# Fitting an antibody Fv to a helical surface of MgtE

The binder covered a mostly helical surface on a magnesium transporter MgtE intracellular domain-containing protein from Cyanophyceae. On this surface, acidic side chains lay among leucines, prolines and other nonpolar groups. All structures and binding effects described here were predicted by computation, and none was measured.

Target sequence: MSPYEENILTFVYILQTQPELLTAQDRTDVLELLATLPDDVEEISNAIALWYETRPQILDAILNMPIEDLDSLRAAGGRSTPITGAESKEMIENSVTQSRDSKKSDSSSSSTKKE

Starting Fv: VH: DVQLQESGPSLVKPSQTLSLTCSVTGDSSTNDHYSWIRKFPGNRLEYMGYVFPDGSAYYNPSLKSRISITRDTSKNQYYLDLNSVTTEDTATYYCANAPLDYWGQGTLVTVSA VL: DIVLTQSPATLSVTPGNSVSLSCRASQSIYFGRHWYQQKSHESPRLLIKFISLLFSGIPSRFSGSGSGTDFTLSINSVETEDFGMYFCQQSRRFPFTFGGGTKLEIK

Folding the sequences together gives this model.
């Protein structure tokens, strides 16, 4: 797994498991950001990181993601082939649009303290 | 652009509290975390902790109950308090916006009797 | 804590030549890896963010790469203003940690 794939998959995991961290404006911002990017995994990874690093609660969730969850994400995504730029965008877009409602207080293993 | 400047005493006695202020100018206060980092003699850097915009702070476990990082958003100032200092706390102290994109000029603090 | 080991500790180079600085992590760190330059009596300056992203205002002779435990800063055709200390840093796990530094000096 490349570093860029790891970052994208971690972001997708946070979007799916802790959707309450994003406001409606945040969701719009992410979709608009993706629309400006080429289908390149490195550029997408850098862009989403630049976006989330100024959003404290999302950044904190990224930093505190349990090692076990990250390992499970790698195992579950256990594809032998790297994700493409197009697949990366699709994964993020689906997570943003599908998670926009109803997933409140449903996040598990979300520890926002010391790690 | 954001500009950061540390201020405070350059000499502190053992067992006292080291208190520093980071003054921030420029357009970044609503979304950024602010961090404190120190550089010991011999070029070892240590990340001390950071404070969220909502006032929540996260500290390096090595500093545990000795450290406090706080903010005054109305003044755009961020504060470091380090209690019960020893000569091992002699270092150059930096503030930075989080992530560590821009650093202040640094201030040397010597802990000596 | 994740330990970052930089090598070599000192690197002597004639201006115009190219160099690579190494940083090895005690465990696999994926995305959050960065490089800083610090010249004498100056603050650290961010050079490379996220492994290979050149920070604003940094000359294109600087580049970064890495995978797993190892990441590298490369300087193509070193210039006299490049001499100083270089630190790697990880921001994937808290507490964030720095390498011990590599001193780049004139040969």
């Amino acid at each position: 797994m490349s570093p860029y794939e790891e970052n994208i998959l971690t972001f997708v995991y946070i979007l799916q498991t802790q959707p309450e961290l994003l406001t409606a404006q945040d969701r719009t911002d992410v979709l608009e950001l993706l629309a400006t990017l080429p289908d390149d995994v490195e550029e997408i990874s850098n862009a989403i990181a630049l976006w989330y690093e100024t959003r404290p609660q999302i950044l904190d969730a990224i930093l505190n993601m349990p090692i076990e969850d990250l390992d499970s994400l790698r195992a579950a995504g256990g594809r032998s082939t790297p994700i493409t730029g197009a697949e990366s965008k699709e994964m993020i877009e689906n997570s943003v649009t599908q998670s926009r409602d109803s997933k409140k207080s449903d996040s598990s293993s979300s520890s926002t303290k010391k790690e | 652009d954001v500009q950061l400047q540390e201020s405070g005493p350059s000499l502190v006695k053992p067992s006292q509290t080291l208190s520093l202020t980071c003054s921030v100018t420029g357009d970044s206060s609503t979304n950024d975390h602010y961090s404190w980092i120190r550089k010991f003699p011999g070029n070892r850097l240590e990340y001390m902790g950071y404070v969220f915009p909502d006032g929540s702070a996260y500290y390096n476990p090595s500093l545990k109950s000795r450290i406090s990082i706080t903010r005054d958003t109305s003044k755009n100032q961020y504060y470091l308090d380090l209690n019960s200092v020893t000569t091992e706390d002699t270092a150059t102290y930096y503030c930075a916006n989080a992530p560590l994109d821009y650093w202040g000029q640094g201030t040397l603090v010597t802990v000596s009797a | 804590d994740i330990v970052l080991t930089q090598s070599p500790a000192t690197l002597s180079v004639t201006p115009g030549n190219s160099v690579s600085l190494s940083c090895r992590a005690s465990q696999s760190i994926y995305f959050g890896r960065h490089w800083y330059q610090q010249k004498s009596h100056e603050s650290p300056r961010l050079l490379i963010k996220f492994i290979s992203l050149l920070f604003s205002g940094i000359p294109s002779r600087f580049s970064g790469s890495g995978s797993g435990t190892d990441f590298t800063l490369s300087i193509n055709s070193v210039e006299t203003e490049d001499f100083g200390m270089y630190f790697c840093q990880q921001s994937r796990r808290f507490p964030f940690t720095f390498g011990g530094g590599t001193k780049l000096e004139i040969k």

Binder residues are labelled VH or VL and numbered sequentially along each chain, not by an antibody convention. Residues without a chain label belong to the target. Each variant was made from the best design so far and compared with it.

At the start, VL CDR1 lay against the target's N-terminal helix, around Pro3, while VL CDR2 covered Asn46, Ala49 and Leu50. VL Lys49 formed a salt bridge with Glu53, and VL Arg92 formed one with Glu6. Further along the surface, VL Phe96 met Leu63 and VH Phe52 met Pro56.

## Variant 1

Mutating VH His33 to Gln and VL Tyr30 to Gly was predicted to be deleterious. The tyrosine had rested against Pro3, Glu6 and Arg74, whereas glycine only grazed the first two. The glutamine, replacing a histidine with no stable contact, just reached Leu59. VL Arg92 also lost its salt bridge with Glu6, and VL Phe50 left Asn46. These losses may explain the decline, but neither mutation could be blamed alone.

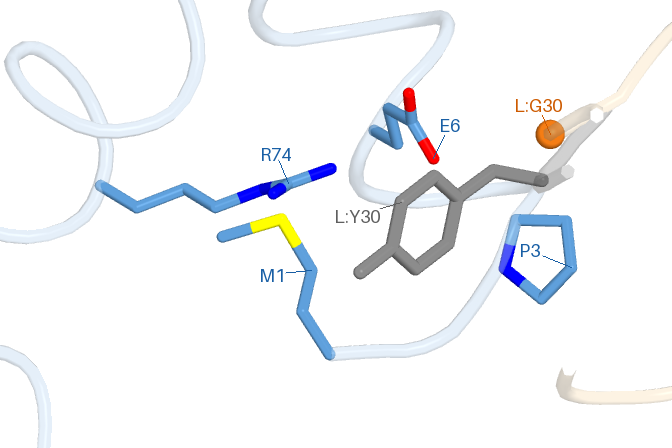
VL Tyr30 to Gly near Pro3, Glu6 and Arg74, with the old side chain in gray, the new residue in orange and target residues in blue. Only one of the repeated predictions is pictured each time, with dashes for its possible hydrogen bonds; the description keeps to bonds found in a majority of the models.

## Variant 2

With VH His33 to Ile, VH Phe52 to Asn and VL Phe31 to Ile, predicted affinity was much lower. VH Ile33 gained contact with Thr54 and Pro56, and VH Asn52 stayed against Pro56. VL Ile31 kept the phenylalanine's hold on Pro3, Tyr4 and Asn7 but fell short of Ser45 and Ala49. Such modest changes did not readily explain so large a drop.

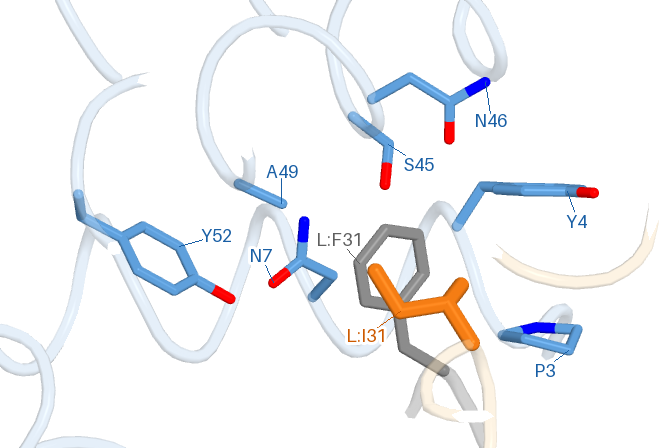
VL Phe31 to Ile beside Pro3, Tyr4, Asn7, Ser45 and Ala49.

## Variant 3

The combination of VL Tyr30 to Thr, VL Arg33 to Leu and VL Ile51 to Arg was predicted to be strongly deleterious. The variant could not be placed reliably on the target, so its contacts were unknown. All three original residues had touched Pro3, VL Arg33 only lightly. Replacing VL Ile51 with a long, charged side chain may have been a poor match for the nonpolar proline ring.

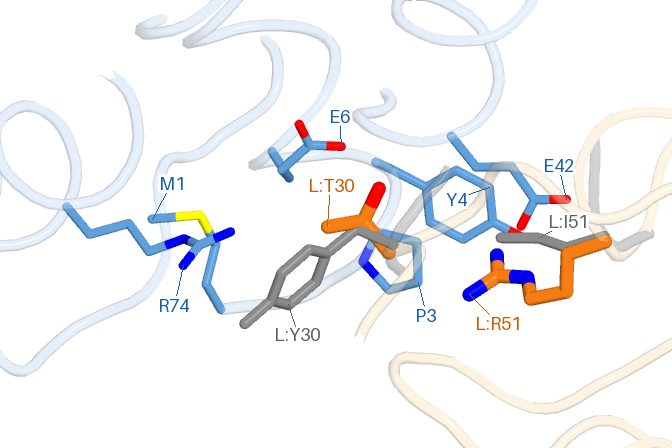
VL Tyr30 to Thr and VL Ile51 to Arg near Pro3, Tyr4 and Glu6, with the variant laid onto the earlier design's pose.

## Variant 4

Predicted affinity increased with VH Phe52 to Asn, VL Tyr30 to Asp, VL Phe31 to Ile and VL Phe96 to Leu. VH Asn52 remained on Pro56 and added a hydrogen bond to Asp60, which a phenyl ring cannot make. VH Tyr50 also hydrogen-bonded to Asp60, VH Tyr58 settled against it, and VH His33 reached Thr54.

This closer VH engagement apparently outweighed several costs. VL Asp30 put a negative charge beside Glu6, whose salt bridge with VL Arg92 disappeared. VL Ile31 covered less surface, and VL Leu96 only brushed Leu63. Two of these mutations had appeared in variant 2, which cast suspicion on VH Ile33 there without proving it responsible. All four were carried forward.

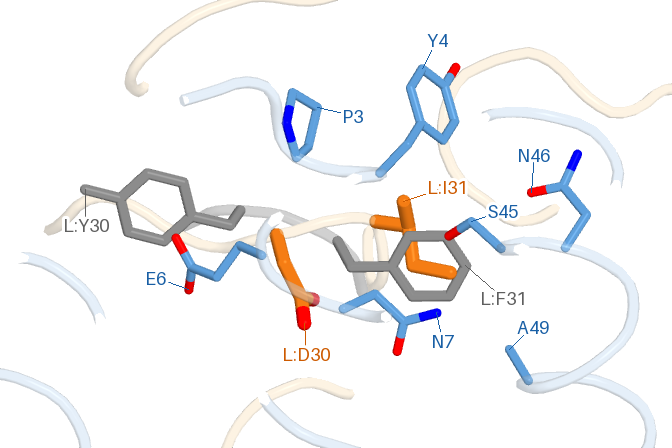
VL Phe31 to Ile and VL Tyr30 to Asp beside Pro3, Tyr4, Glu6 and Asn7.

## Variant 5

Changing VH Asn52 to Ile, VH Pro53 to Trp, VL Lys49 to Asn and VL Leu53 to Ile sharply decreased predicted affinity. No dependable binding position emerged. Isoleucine could not replace the hydrogen bond from VH Asn52 to Asp60, nor asparagine the salt bridge from VL Lys49 to Glu53. Tryptophan may also have been too bulky where VH Pro53 had met Pro56. VL Leu53 had been only marginally involved.

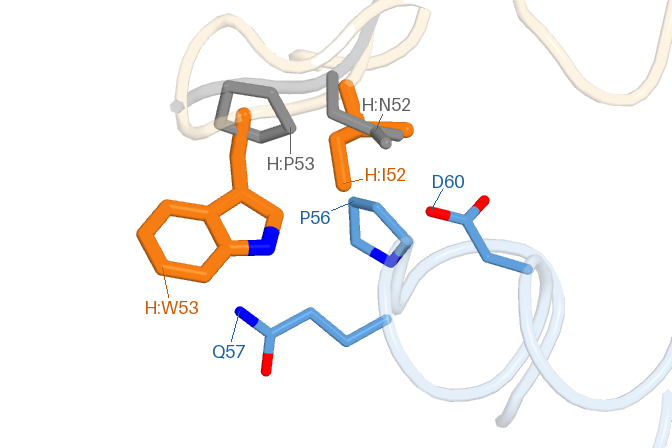
VH Pro53 to Trp and VH Asn52 to Ile near Pro56, Gln57 and Asp60, superimposed on the earlier design's pose.

## Variant 6

A variant carrying VH Pro53 to Arg, VL Phe50 to Ser and VL Leu96 to His had far lower predicted affinity. The phenylalanine had covered Asn46, Ala49 and Leu50, but the small serine met only Glu53. Neither VH Arg53 nor VL His96 kept a stable contact. The binder shifted, VH His33 let go of Glu53 and Pro56, and VH Tyr50 lost its bond to Asp60. Removing nonpolar contacts at separate sites probably loosened the whole interface.

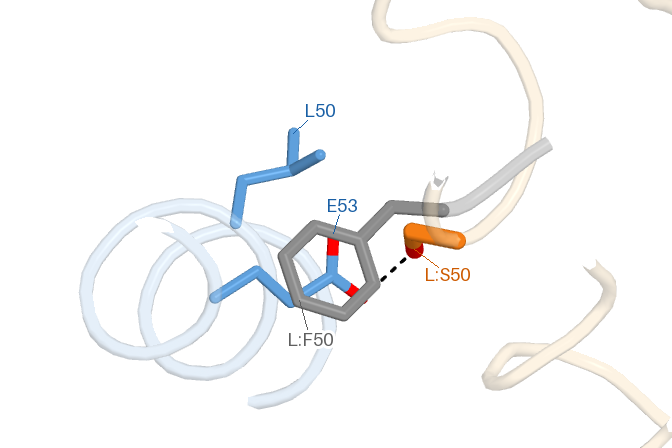
VL Phe50 to Ser near Leu50 and Glu53, with the old binder laid onto the new pose.

## Variant 7

VH His33 to Arg, together with VL Leu53 to Lys, was predicted to be deleterious. The arginine preserved the histidine's hydrogen bond to the Glu53 backbone and its contact with Pro56, but not that with Thr54. The lysine lay against Leu50, which the leucine had only skimmed. Although the target was acidic, neither new charge formed a salt bridge, so both may have given up some hydration for little return.

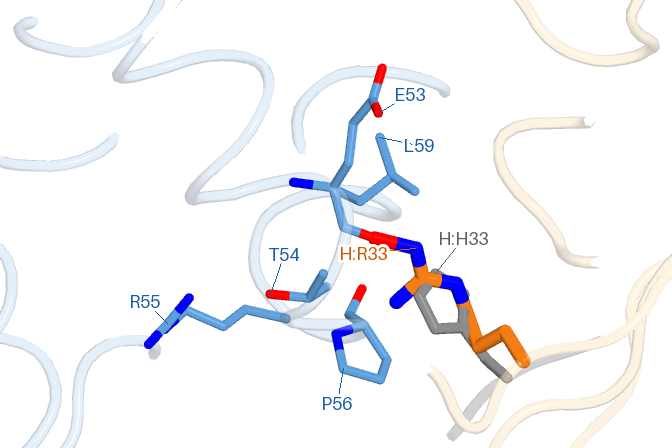
VH His33 to Arg beside Glu53, Thr54, Pro56 and Leu59.

## Variant 8

The mutations VH Thr30 to Ser, VH Tyr58 to Trp, VL Ser28 to Asp and VL Phe94 to Ala were together predicted to be neutral. VL Asp28 retained a backbone hydrogen bond to Arg74 and lay closer against it, but also approached the like-charged Glu6. VH Trp58 left Asp60 and barely reached Asn64, while VH Ser30 remained peripheral. The hydrogen bonds of VH His33 and VH Asn52 were lost.

VL Ala94 kept the backbone-to-backbone hydrogen bond with Leu63, an interaction that evidently did not need the aromatic ring. The variant was not retained.

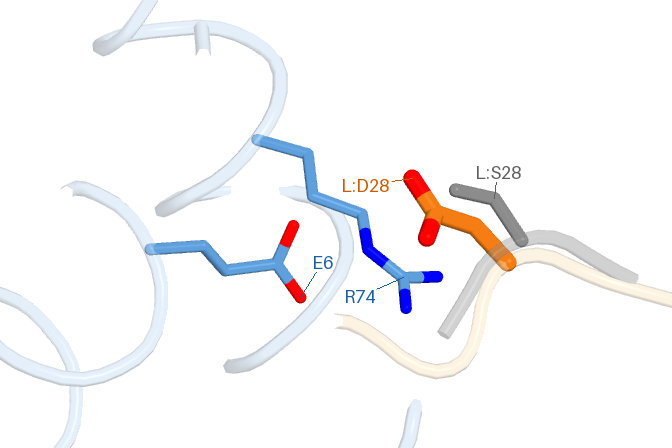
VL Ser28 to Asp near Glu6 and Arg74.

## Variant 9

Predicted affinity fell steeply after VL Ser28 to Glu, VL Ser52 to Tyr and VL Arg92 to Ile. The modelled complex was too uncertain to yield contacts. VL Ser52 had hydrogen-bonded to Tyr4 and Glu42, in a space that tyrosine might overfill. Isoleucine lacked the side-chain donors with which VL Arg92 could bond to the Ile62 backbone. Exchanging that arginine and adding a glutamate also made the region facing Glu6 more negative.

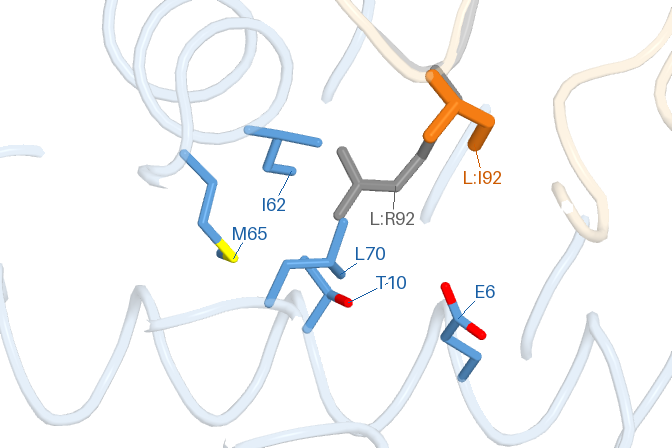
VL Arg92 to Ile near Glu6, Thr10 and Ile62, with the variant placed on the earlier design's pose.

## Variant 10

Introducing VH Ala98 to Met, VL Asp30 to Gly, VL Ile31 to Phe and VL Phe94 to Tyr left predicted affinity essentially unchanged. The methionine reached Leu59, and the glycine removed the negative charge beside Glu6. VL Phe31 extended to Ser45, Asn46 and Ala49, while VL Tyr94 lay on Leu63 and hydrogen-bonded to Asp60.

However, VH Asn52 and VH Tyr58 both lost Asp60, and VH His33 lost its bond to Glu53. Gains and losses seemed to cancel, and the best design so far remained variant 4.

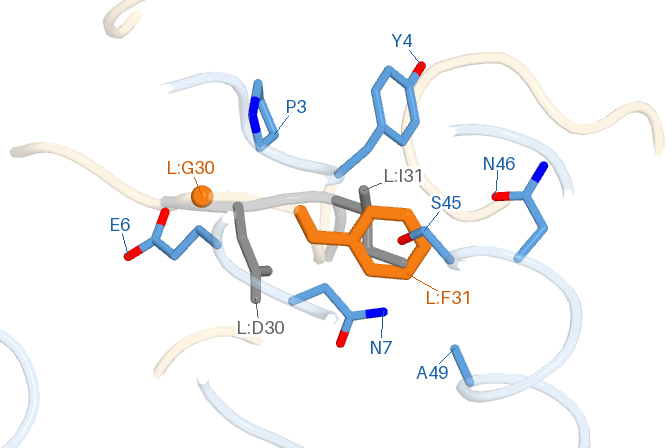
VL Ile31 to Phe and VL Asp30 to Gly near Pro3, Glu6, Asn7 and Ala49.

## Variant 11

Pairing VH Asp101 to Arg with VL Lys49 to Val lowered predicted affinity. The aspartate had sat unfavorably close to Glu53, and the arginine formed a salt bridge with it. The valine, however, made no lasting contact, giving up the lysine's own bridge to Glu53 and its packing on Leu50. VH His33 left Thr54 as well. Despite small gains by VL Phe50 and VL Arg92, the relocated charge apparently did not make up for the lysine.

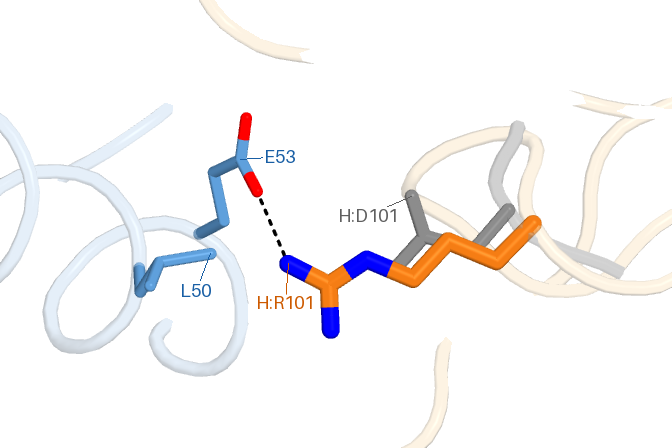
VH Asp101 to Arg near Leu50 and Glu53.

## Variant 12

VL Asp30 to Ala combined with VL Leu53 to Ile was predicted to be beneficial. Alanine rested on Glu6 without the aspartate's repulsion, and VL Ser28 gained a hydrogen bond to that glutamate. The isoleucine sat firmly on Asn46 and Leu50, where leucine had made only glancing contact.

Nearby, VL Ile51 reached Tyr4 and VL Phe50 traded Asn46 for Glu53, although VL Ser52 and VH His33 lost hydrogen bonds to Tyr4 and Glu53, respectively. Charge relief and closer packing were both plausible causes of the gain. Both mutations were kept.

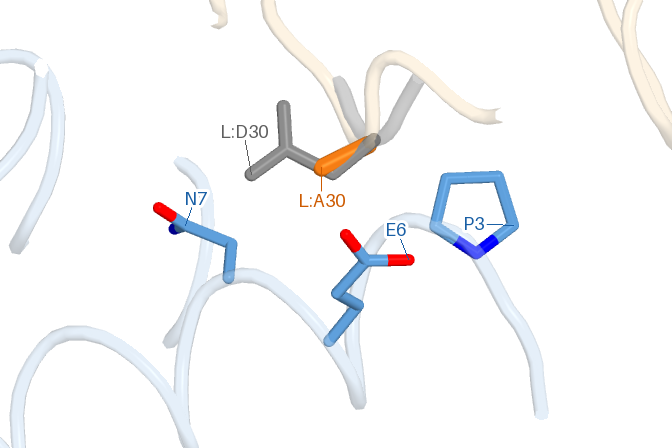
VL Asp30 to Ala beside Pro3, Glu6 and Asn7.

## Variant 13

With VH Tyr50 to Ile, VL Ser28 to Gly, VL Phe50 to Glu and VL Arg92 to Val, predicted affinity decreased greatly. No convincing complex was obtained. The mutations removed the groups that had linked VH Tyr50 to Asp60 and Asn64, VL Ser28 to Glu6, and VL Arg92 to Glu6 and Thr10. They also replaced the ring covering Ala49 and Leu50 with a carboxylate likely to repel Glu53. Any of these changes could have contributed.

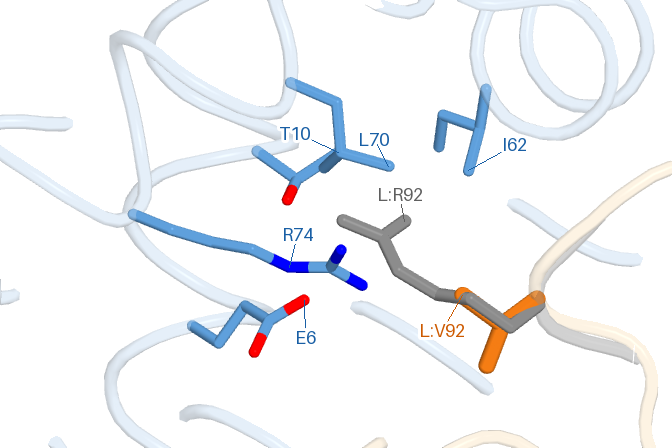
VL Arg92 to Val near Glu6, Thr10 and Arg74, superimposed on the earlier design's pose.

## Variant 14

The set of VH Pro99 to Asn, VL Lys49 to Glu and VL Ile51 to Lys was predicted to be highly deleterious. The binder's position was again unresolved. VH Pro99 had lain against Glu53, and reversing the charge of VL Lys49 presumably turned attraction to that same residue into repulsion. As in variant 3, a basic side chain had displaced VL Ile51 from its nonpolar contact with Pro3.

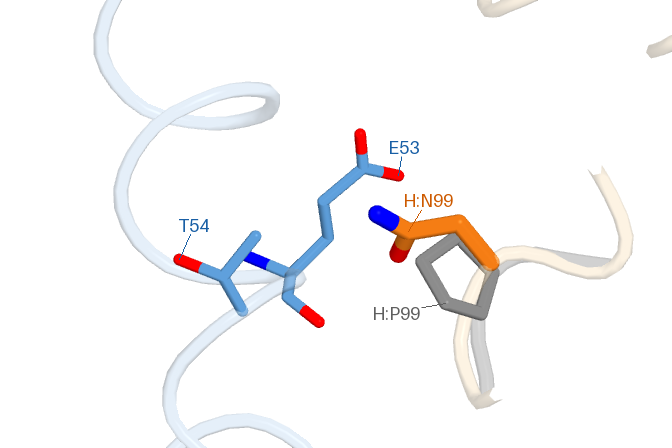
VH Pro99 to Asn near Glu53 and Thr54, with the variant laid onto the earlier design's pose.

## Variant 15

Mutating VH Tyr58 to Phe, VL Ser28 to Val and VL Ser52 to Tyr gave much lower predicted affinity. There was no trustworthy pose to inspect. Phenylalanine preserved the ring that had met Asp60, but valine could not reproduce the serine's hydrogen bond to Glu6. VL Ser52 by now only grazed Tyr4 and Glu42, so any harm from tyrosine more likely came from crowding than from lost bonds.

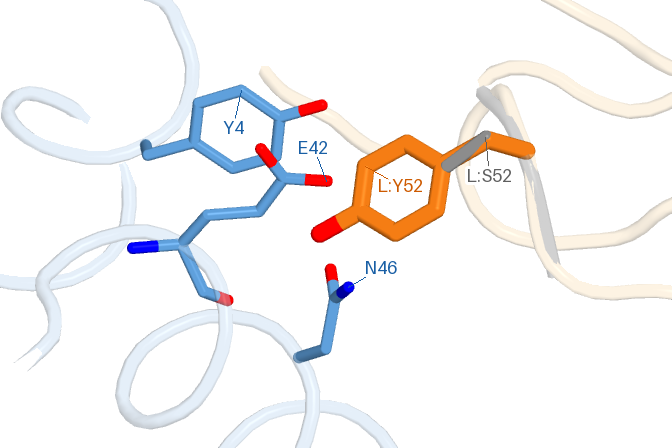
VL Ser52 to Tyr near Tyr4, Glu42 and Asn46, placed on the earlier design's pose.

## Variant 16

VL Ser28 to Ala and VL Ile51 to Ser caused a large decrease in predicted affinity. The binder had no well-defined placement. Alanine lacked the hydroxyl that had served Glu6, and serine offered little nonpolar surface to Pro3 and Tyr4. The result suggested that at least one of these small contacts with the N-terminal helix mattered considerably.

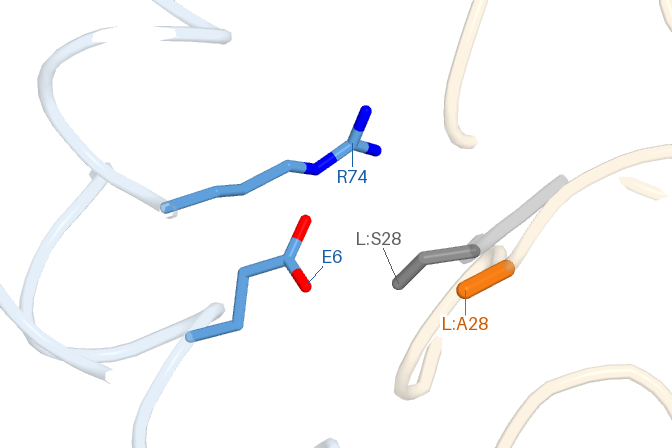
VL Ser28 to Ala near Glu6 and Arg74, with the variant laid onto the earlier design's pose.

## Variant 17

Predicted affinity was higher with VH Tyr34 to Trp, VH Ala98 to Leu and VL Phe94 to Asn. The leucine packed against Leu59, which alanine had scarcely reached. The asparagine kept the backbone hydrogen bond with Leu63, lay against that residue and added a hydrogen bond to Asn64. VL Leu96 also closed onto Leu63, though VL Lys49 left Leu50.

VH residue 34 made no stable target contact before or after, so any effect there was probably indirect. The individual contributions were not separated, and all three mutations were kept.

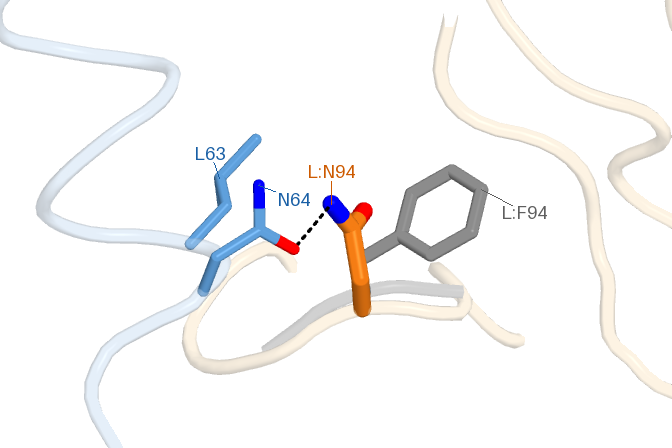
VL Phe94 to Asn beside Leu63 and Asn64.

## The resulting design

Variant 17 was the best design overall, with a confidently modelled interface and much higher predicted affinity than the starting Fv. It carried VH Trp34, Asn52 and Leu98, together with VL Ala30, Ile31, Ile53, Asn94 and Leu96.

Final Fv: VH: DVQLQESGPSLVKPSQTLSLTCSVTGDSSTNDHWSWIRKFPGNRLEYMGYVNPDGSAYYNPSLKSRISITRDTSKNQYYLDLNSVTTEDTATYYCANLPLDYWGQGTLVTVSA VL: DIVLTQSPATLSVTPGNSVSLSCRASQSIAIGRHWYQQKSHESPRLLIKFISILFSGIPSRFSGSGSGTDFTLSINSVETEDFGMYFCQQSRRNPLTFGGGTKLEIK

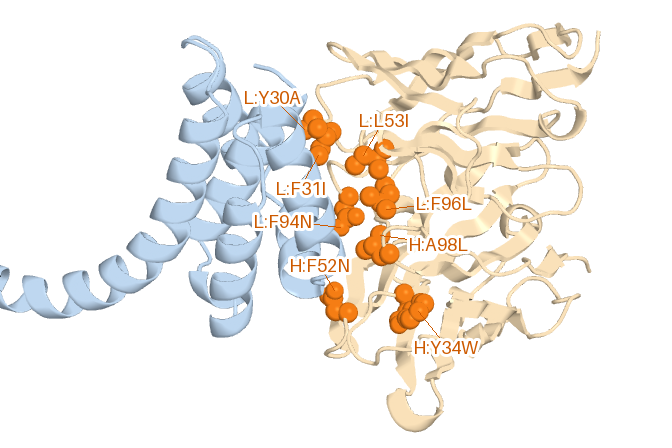
The whole final complex, with the target in pale blue, the binder in pale orange and side chains that differ from the start as orange spheres.

## What the predictions favored

Because mutations were always combined, these preferences were inferences about individual positions.

Around the acidic residues, the predictions favored well-placed charges and hydrogen-bond donors: VL Lys49 for Glu53, VL Arg92 and VL Ser28 for Glu6, and VH Tyr50 for Asp60 and Asn64. VL Asn94 offered Asn64 a further partner. VH Asn52 entered with an improvement, although its bond to Asp60 was not evident in the final interface.

The nonpolar patches were best covered by VL Ile31 and VL Ile51 at Pro3 and Tyr4, VL Phe50 and VL Ile53 around Leu50, VH Leu98 at Leu59, and VL Leu96 at Leu63. VH His33 and VH Pro53 suited Pro56, and every variant replacing either fared worse. Beside Glu6, a small, uncharged alanine was sufficient at VL position 30.

The predictions argued against removing VL Lys49 or VL Arg92, putting polar or charged side chains at VL positions 50 and 51, placing tyrosine at VL position 52, or leaving VL position 28 without a polar group. Extra positive charge did not help in the variants tried. What the predictions favored was close nonpolar packing, with each polar group given a specific partner on the target.